Researcher: Which surface of the target does this nanobody cover?

Modeller: A patch of helices and an adjoining glutamate-rich loop on a DUF2397 family protein from Halobacillus yeomjeoni. Every structure and outcome here is a computed view of the interface, not a measurement.

Researcher: The target sequence is: MNGIRKPLLQETLYLCTDQWVYRVIIHYCYKRYKGSDGYVSPEELLEYLQGTEEFENYSLEEVEHDLKALELLGNLVSTNEQHETQESGSKSEVRYKVSEVTVGFQKVIERLESTKLEKHAI

The starting nanobody, numbered sequentially rather than by an antibody scheme, is: QVQLVESGGGLVQAGGSLRLSCGASGTTVSDYLMGWYRQASGKQRELVASITRKGKTDYADSVKGRFTISRDNAKNTVYLQMNSLKPEDTAVYYCKATRVIDYDLIAYWGQGTQVTVSS

The predicted pose of the binder on its target:
Amino acid sequence: MNGIRKPLLQETLYLCTDQWVYRVIIHYCYKRYKGSDGYVSPEELLEYLQGTEEFENYSLEEVEHDLKALELLGNLVSTNEQHETQESGSKSEVRYKVSEVTVGFQKVIERLESTKLEKHAI
Amino acid sequence: QVQLVESGGGLVQAGGSLRLSCGASGTTVSDYLMGWYRQASGKQRELVASITRKGKTDYADSVKGRFTISRDNAKNTVYLQMNSLKPEDTAVYYCKATRVIDYDLIAYWGQGTQVTVSS
Repeated sequence: MNGIRKPLLQETLYLCTDQWVYRVIIHYCYKRYKGSDGYVSPEELLEYLQGTEEFENYSLEEVEHDLKALELLGNLVSTNEQHETQESGSKSEVRYKVSEVTVGFQKVIERLESTKLEKHAI
Repeated sequence: QVQLVESGGGLVQAGGSLRLSCGASGTTVSDYLMGWYRQASGKQRELVASITRKGKTDYADSVKGRFTISRDNAKNTVYLQMNSLKPEDTAVYYCKATRVIDYDLIAYWGQGTQVTVSS
């Protein structure tokens, strides 16, 4: 019942924003979710983005910024909640996973893409 | 059939230098994000250096200023120049080629070459 009353405005923004790299990031994180424990490090995501033609010049700073933005929007959850003190370690230990609501969105999108392909294959 | 073959590993004293090579067949290295990774005994594989198709390089903090990645497209080969080697650089070094097509990751690994740095 609580889910019916709660708007999902923030969590839907990645679907409609001109910052379409968010959709690419969520697509990758969703594929990792389906394959394993689903956690993605900033370094791993950087390799993925730099493997594309469109985002080949992305930096680690930009990746970290976008991952944090998607976390704040509610699309990702992170592992760093429990680090109260900044040890001399790096922030590269933070990892991200798609949130349950975002998994739901991506499952619907996946189904709709299958329907479009079947419709176009007349 | 993409194949990556590493060479140039071996035993070297601390402070010494080695140059690793990654030769590619079945593809063109200029079409890929190329990277060097290493895995020390009992540890996870970690990125050491990478070079994008347009030549942008990135390095792990532990090797910045000591290691240099480069690419020779005419020889279809990627290099890792390793200077001022330390015992903690001891690992198996792997070459990796990565490309994303239709947002699907395509990656190939070499078989690795051992680097051992003695004190």

In CDR3, T98 hydrogen-bonds to target E47 and L105 rests on target Y48. Would T98L+L105P leave the nanobody binding any differently?

Modeller: Yes, more strongly in the prediction, so this becomes the reference, the design we build on. L98 and P105 touch the same partners, without the hydrogen bond, and binder Y103 gains contact with target T52. Proline may stiffen the loop, but either mutation could be responsible.

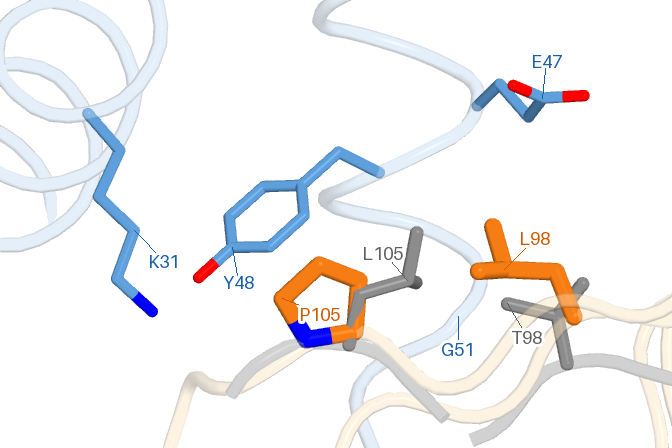
T98L+L105P beside target K31, E47, Y48 and G51, with old side chains gray, new ones orange and target residues blue. In every panel, a dashed line is a polar contact in that particular model; a bond that most other predictions lack is treated as absent in the text.

Researcher: Binder L98 and P105 now lie against target E47 and Y48. Does the L98F+P105D variant lose affinity?

Modeller: No, predicted affinity is about preserved, and the reference stays. The nanobody sits differently, with F98 against target Y28, K31 and R32, and D105 forming a salt bridge to that lysine. The new contacts may offset those given up.

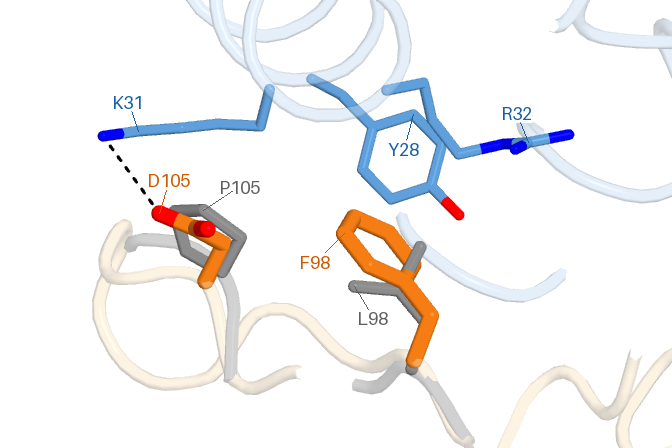
L98F+P105D near target Y28, K31 and R32, with the old binder overlaid on the new pose.

Researcher: The binder's T52, in CDR2, touches target Q50 and hydrogen-bonds to target E56, while its P105 meets target Y48. Would T52L+P105I strengthen the grip?

Modeller: No, it greatly weakens the predicted grip. No reliable placement emerges, so there are no new contacts to interpret. Losing threonine's hydroxyl or proline's rigidity could contribute.

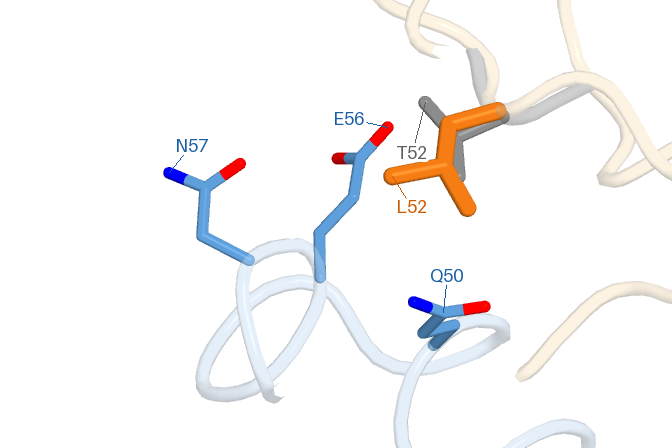
T52L overlaid on the earlier pose, beside target Q50, E56 and N57.

Researcher: In CDR3, K96 forms a salt bridge with target E47, and R99 grazes target G51 and E53. Is K96R+R99K a help, a hindrance or neither?

Modeller: A predicted help, and both mutations carry forward. R96 keeps the bridge, K99 only brushes target G51, and binder L33 regains a contact with target E47 lost in the first step. Arginine's broader charged group may suit the glutamate in this setting.

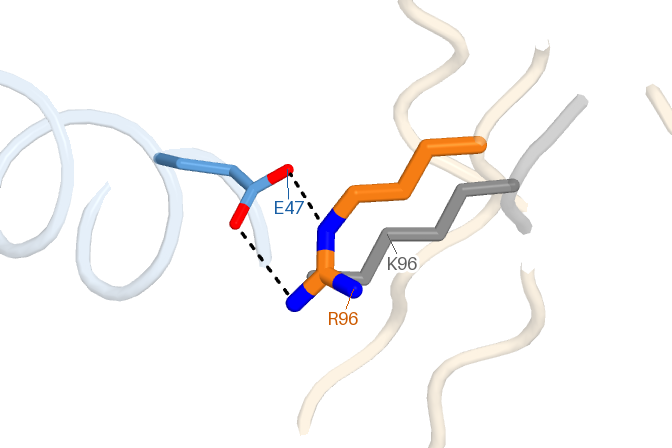
K96R beside target E47.

Researcher: Binder L98 leans on target E47, and binder D104 pairs with target K31. What happens with L98F+D104E?

Modeller: Modelled binding gets weaker. In a different pose, F98 touches target E44 and E47, while E104 loses the salt bridge and skims target R32, G35 and S36. Both F98 variants change pose, hinting that the ring fits poorly where leucine sits.

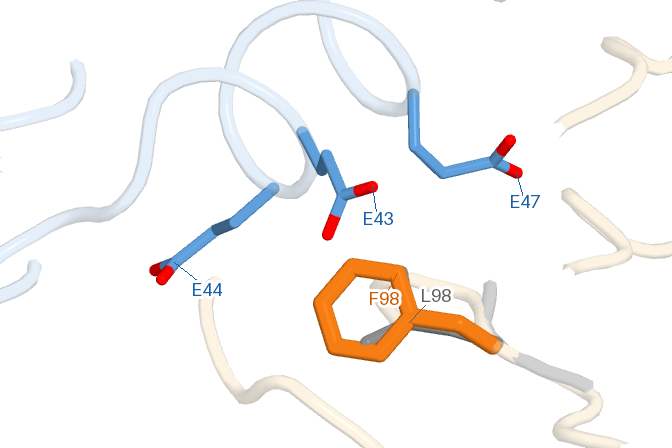
L98F near target E43, E44 and E47, with the old binder overlaid on the new pose.

Researcher: D58 in CDR2 hydrogen-bonds to target Q50. What's the verdict on D58N?

Modeller: Favorable: stronger predicted binding, and a new reference. N58 keeps that bond, though binder V100 loses its backbone hydrogen bond to target G51. The likely benefit is shedding a negative charge near an acidic surface while retaining a polar partner for the glutamine.

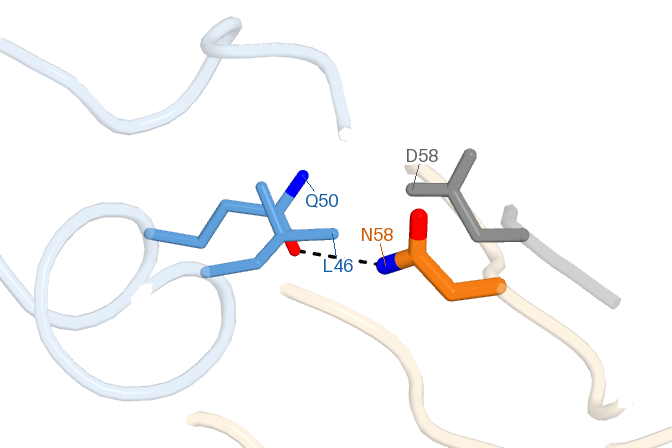
D58N beside target L46 and Q50.

Researcher: V100 in CDR3 nestles against target Y48, G51 and T52. Would V100I bind any differently?

Modeller: Yes, far more weakly, by prediction. I100 touches the same residues, but binder T52 loses its hold on target E56, and binder R96 its packing against target E47. The site seems too snug for an extra methyl group, which may disturb contacts farther away.

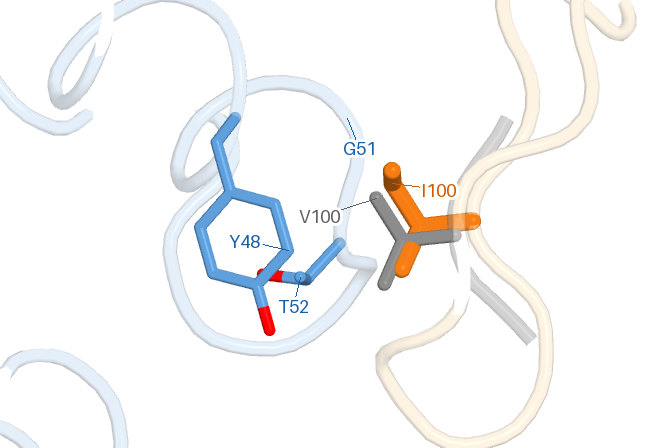
V100I beside target Y48, G51 and T52.

Researcher: Binder N58 bonds to target Q50, and binder R96 bridges to target E47. Does N58D+R96P lose affinity?

Modeller: Yes, a great deal of predicted affinity is lost, and no dependable pose remains. N58D undoes an earlier gain, while proline cannot make the salt bridge and may distort the base of CDR3.

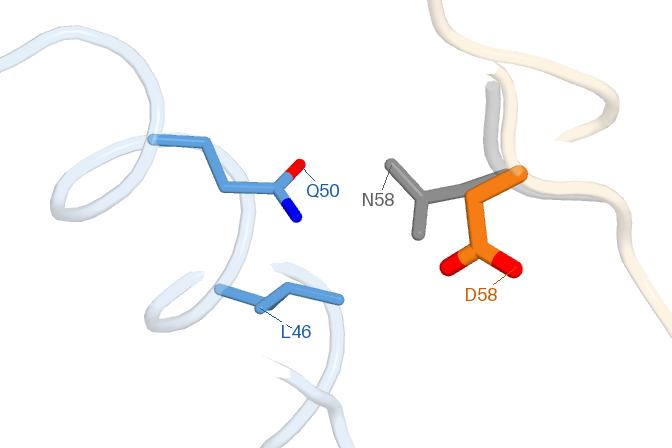
N58D overlaid on the earlier pose, beside target L46 and Q50.

Researcher: L33 in CDR1 touches target E47 and Q50. K54 in CDR2 lies against target E56, with a backbone hydrogen bond. Would L33A+K54I strengthen the grip?

Modeller: No, the modelled grip is much weaker. The pose shifts, A33 has no lasting contact, and I54 touches target E56 without the bond. Binder T52 and R53 lose target E56 and E53, respectively. Removing a positive charge beside this acidic loop plausibly hurts, though the alanine may share the blame.

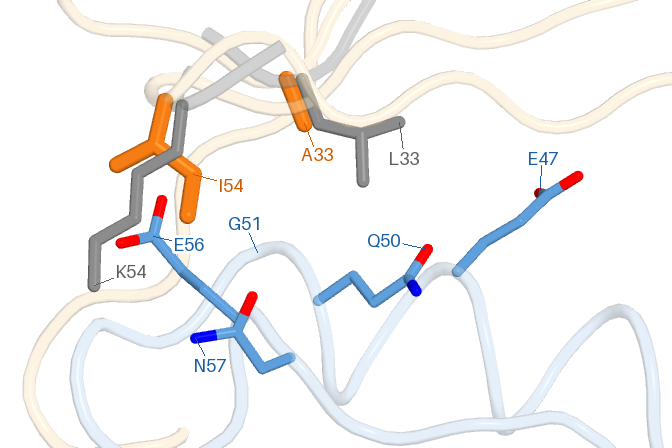
L33A+K54I beside target E47, Q50, G51, E56 and N57.

Researcher: Binder K99 has no stable target contact in the current reference. Does K99R help, hinder or neither?

Modeller: Neither, really, in the prediction, so K99 stays. R99 finds no partner either. That suggests K96R supplies the gain in the fourth step.

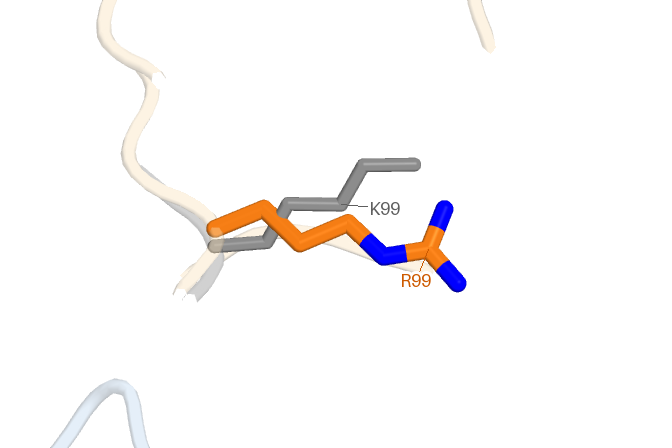
K99R, with no target residue close enough to draw.

Researcher: Binder N58 bonds to target Q50, and binder P105 now rests on target Y28, K31 and Y48. What happens with N58D+P105L?

Modeller: Computed binding weakens. The pose shifts, with D58 bonding to the backbone of target L60 and L105 touching target E44. The restored negative charge could account for the loss, so proline's own contribution remains uncertain.

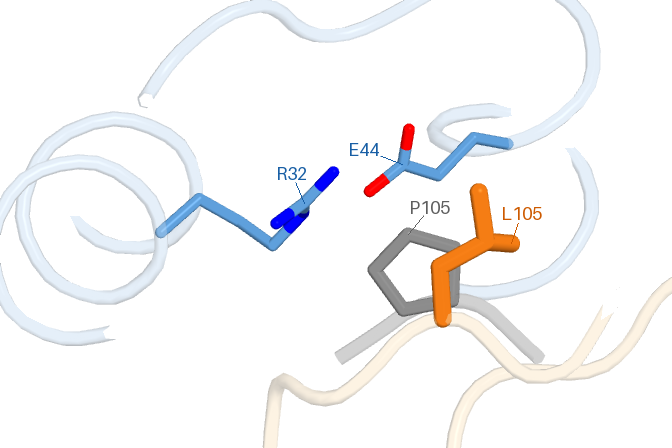
P105L near target R32 and E44, with the old binder overlaid on the new pose.

Researcher: Binder L33 contacts target E47 and Q50, and binder R96 pairs with that same glutamate. What's the verdict on L33S+R96K?

Modeller: Favorable: binding is predicted to strengthen, and this becomes the reference. S33 just brushes target G51, and K96 keeps the salt bridge. Framework L47 gains target E43 and E47, and binder K54 bridges to target E56, although binder T52 and R53 lose target E56 and E53. A smaller residue 33 may let the framework settle closer, but the earlier alanine variant suggests that small size is no guarantee.

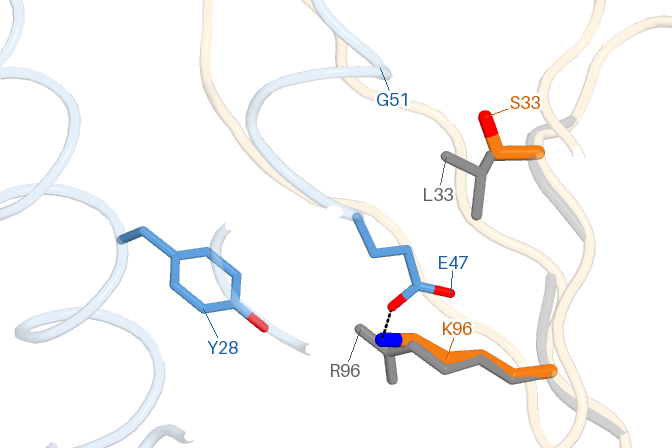
L33S+R96K near target Y28, E47 and G51, with the old binder overlaid on the new pose.

Researcher: With binder S33 skimming target G51 and binder K96 bridging to target E47, would S33E+K96R bind any differently?

Modeller: Yes, more weakly, as modelled. In a different pose, E33 bonds to the backbone of target E47 but brings their negative charges close. R96 loses the bridge and only grazes target E43. Repulsion is the likelier culprit, since earlier references accommodate R96.

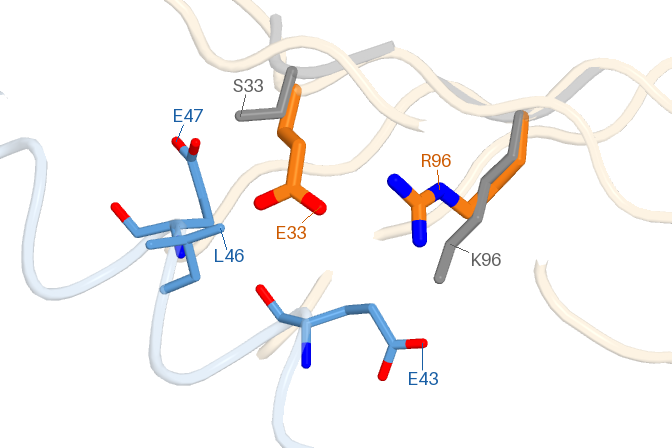
S33E+K96R near target E43, L46 and E47, with the old binder overlaid on the new pose.

Researcher: Binder N58 still hydrogen-bonds to target Q50. Does N58G lose affinity?

Modeller: Yes, predicted affinity falls. G58 makes no lasting contact, and binder Y37 and K96 lose their packing against target E47. Neutrality alone seems insufficient: the amide's hydrogen bond probably helps seat the nanobody.

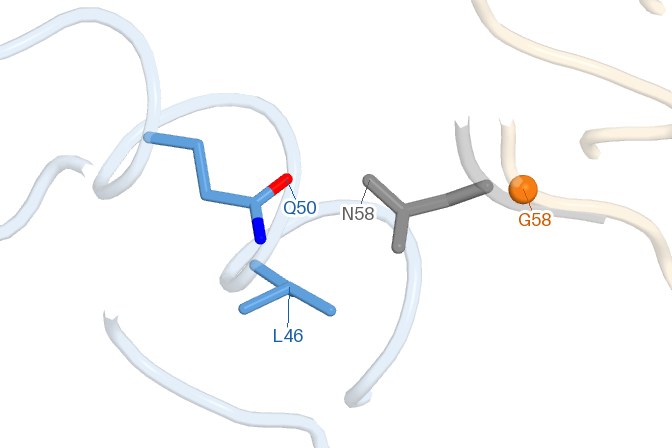
N58G beside target L46 and Q50.

Researcher: K56 in CDR2 lightly touches target Q50, E56, N57 and Y58. Binder D104 hydrogen-bonds to target H27 and bridges to target K31. Would K56R+D104L strengthen the grip?

Modeller: No, the predicted grip is far weaker. The pose changes, R56 meets target N57 and S59, and L104 has no steady partner. Leucine cannot replace aspartate's polar bonds, a likely cause, though the pair doesn't isolate it.

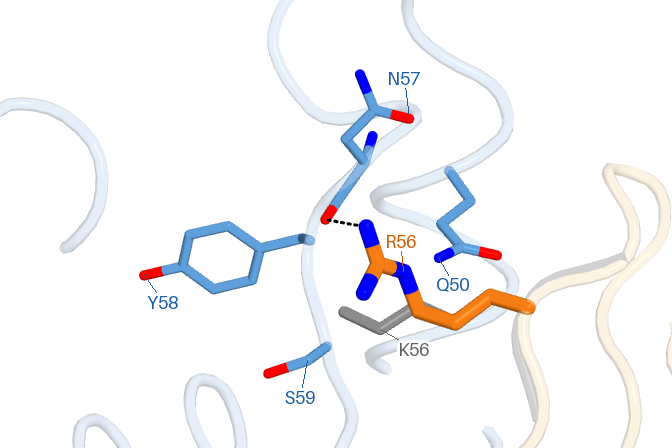
K56R near target Q50, N57, Y58 and S59, with the old binder overlaid on the new pose.

Researcher: Which design comes out best overall?

Modeller: The one carrying L33S+D58N+T98L+R99K+L105P relative to the start. Its predicted binding is far stronger, with a confidently modelled interface. Its sequence is: QVQLVESGGGLVQAGGSLRLSCGASGTTVSDYSMGWYRQASGKQRELVASITRKGKTNYADSVKGRFTISRDNAKNTVYLQMNSLKPEDTAVYYCKALKVIDYDPIAYWGQGTQVTVSS

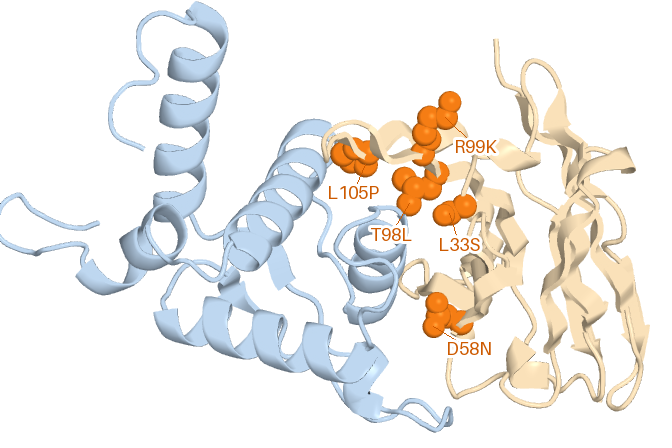
The final complex, with the target pale blue, the binder pale orange and side chains that differ from the start as orange spheres.

Researcher: So what does this target want from a binder?

Modeller: The predictions favor surrounding target E47 with a positive residue at binder position 96, a hydrogen bond from Y37, and aliphatic packing from L47 and L98. In CDR2, they favor a neutral amide at 58 for target Q50, threonine at 52, and lysine at 54 for target E56. In CDR3, they favor valine at 100 against target Y48, G51 and T52, tyrosine at 103 against target W20 and V24, aspartate at 104 for target H27 and K31, and proline at 105 against target Y28 and Y48. Serine at binder position 33 does well alongside K96, and position 99 accepts lysine or arginine.

The clearest things to avoid in the binder are isoleucine at 100 and aspartate or glycine at 58. Paired mutations also argue, less directly, against glutamate at 33, proline at 96, and hydrophobic replacements at 52, 54 or 104.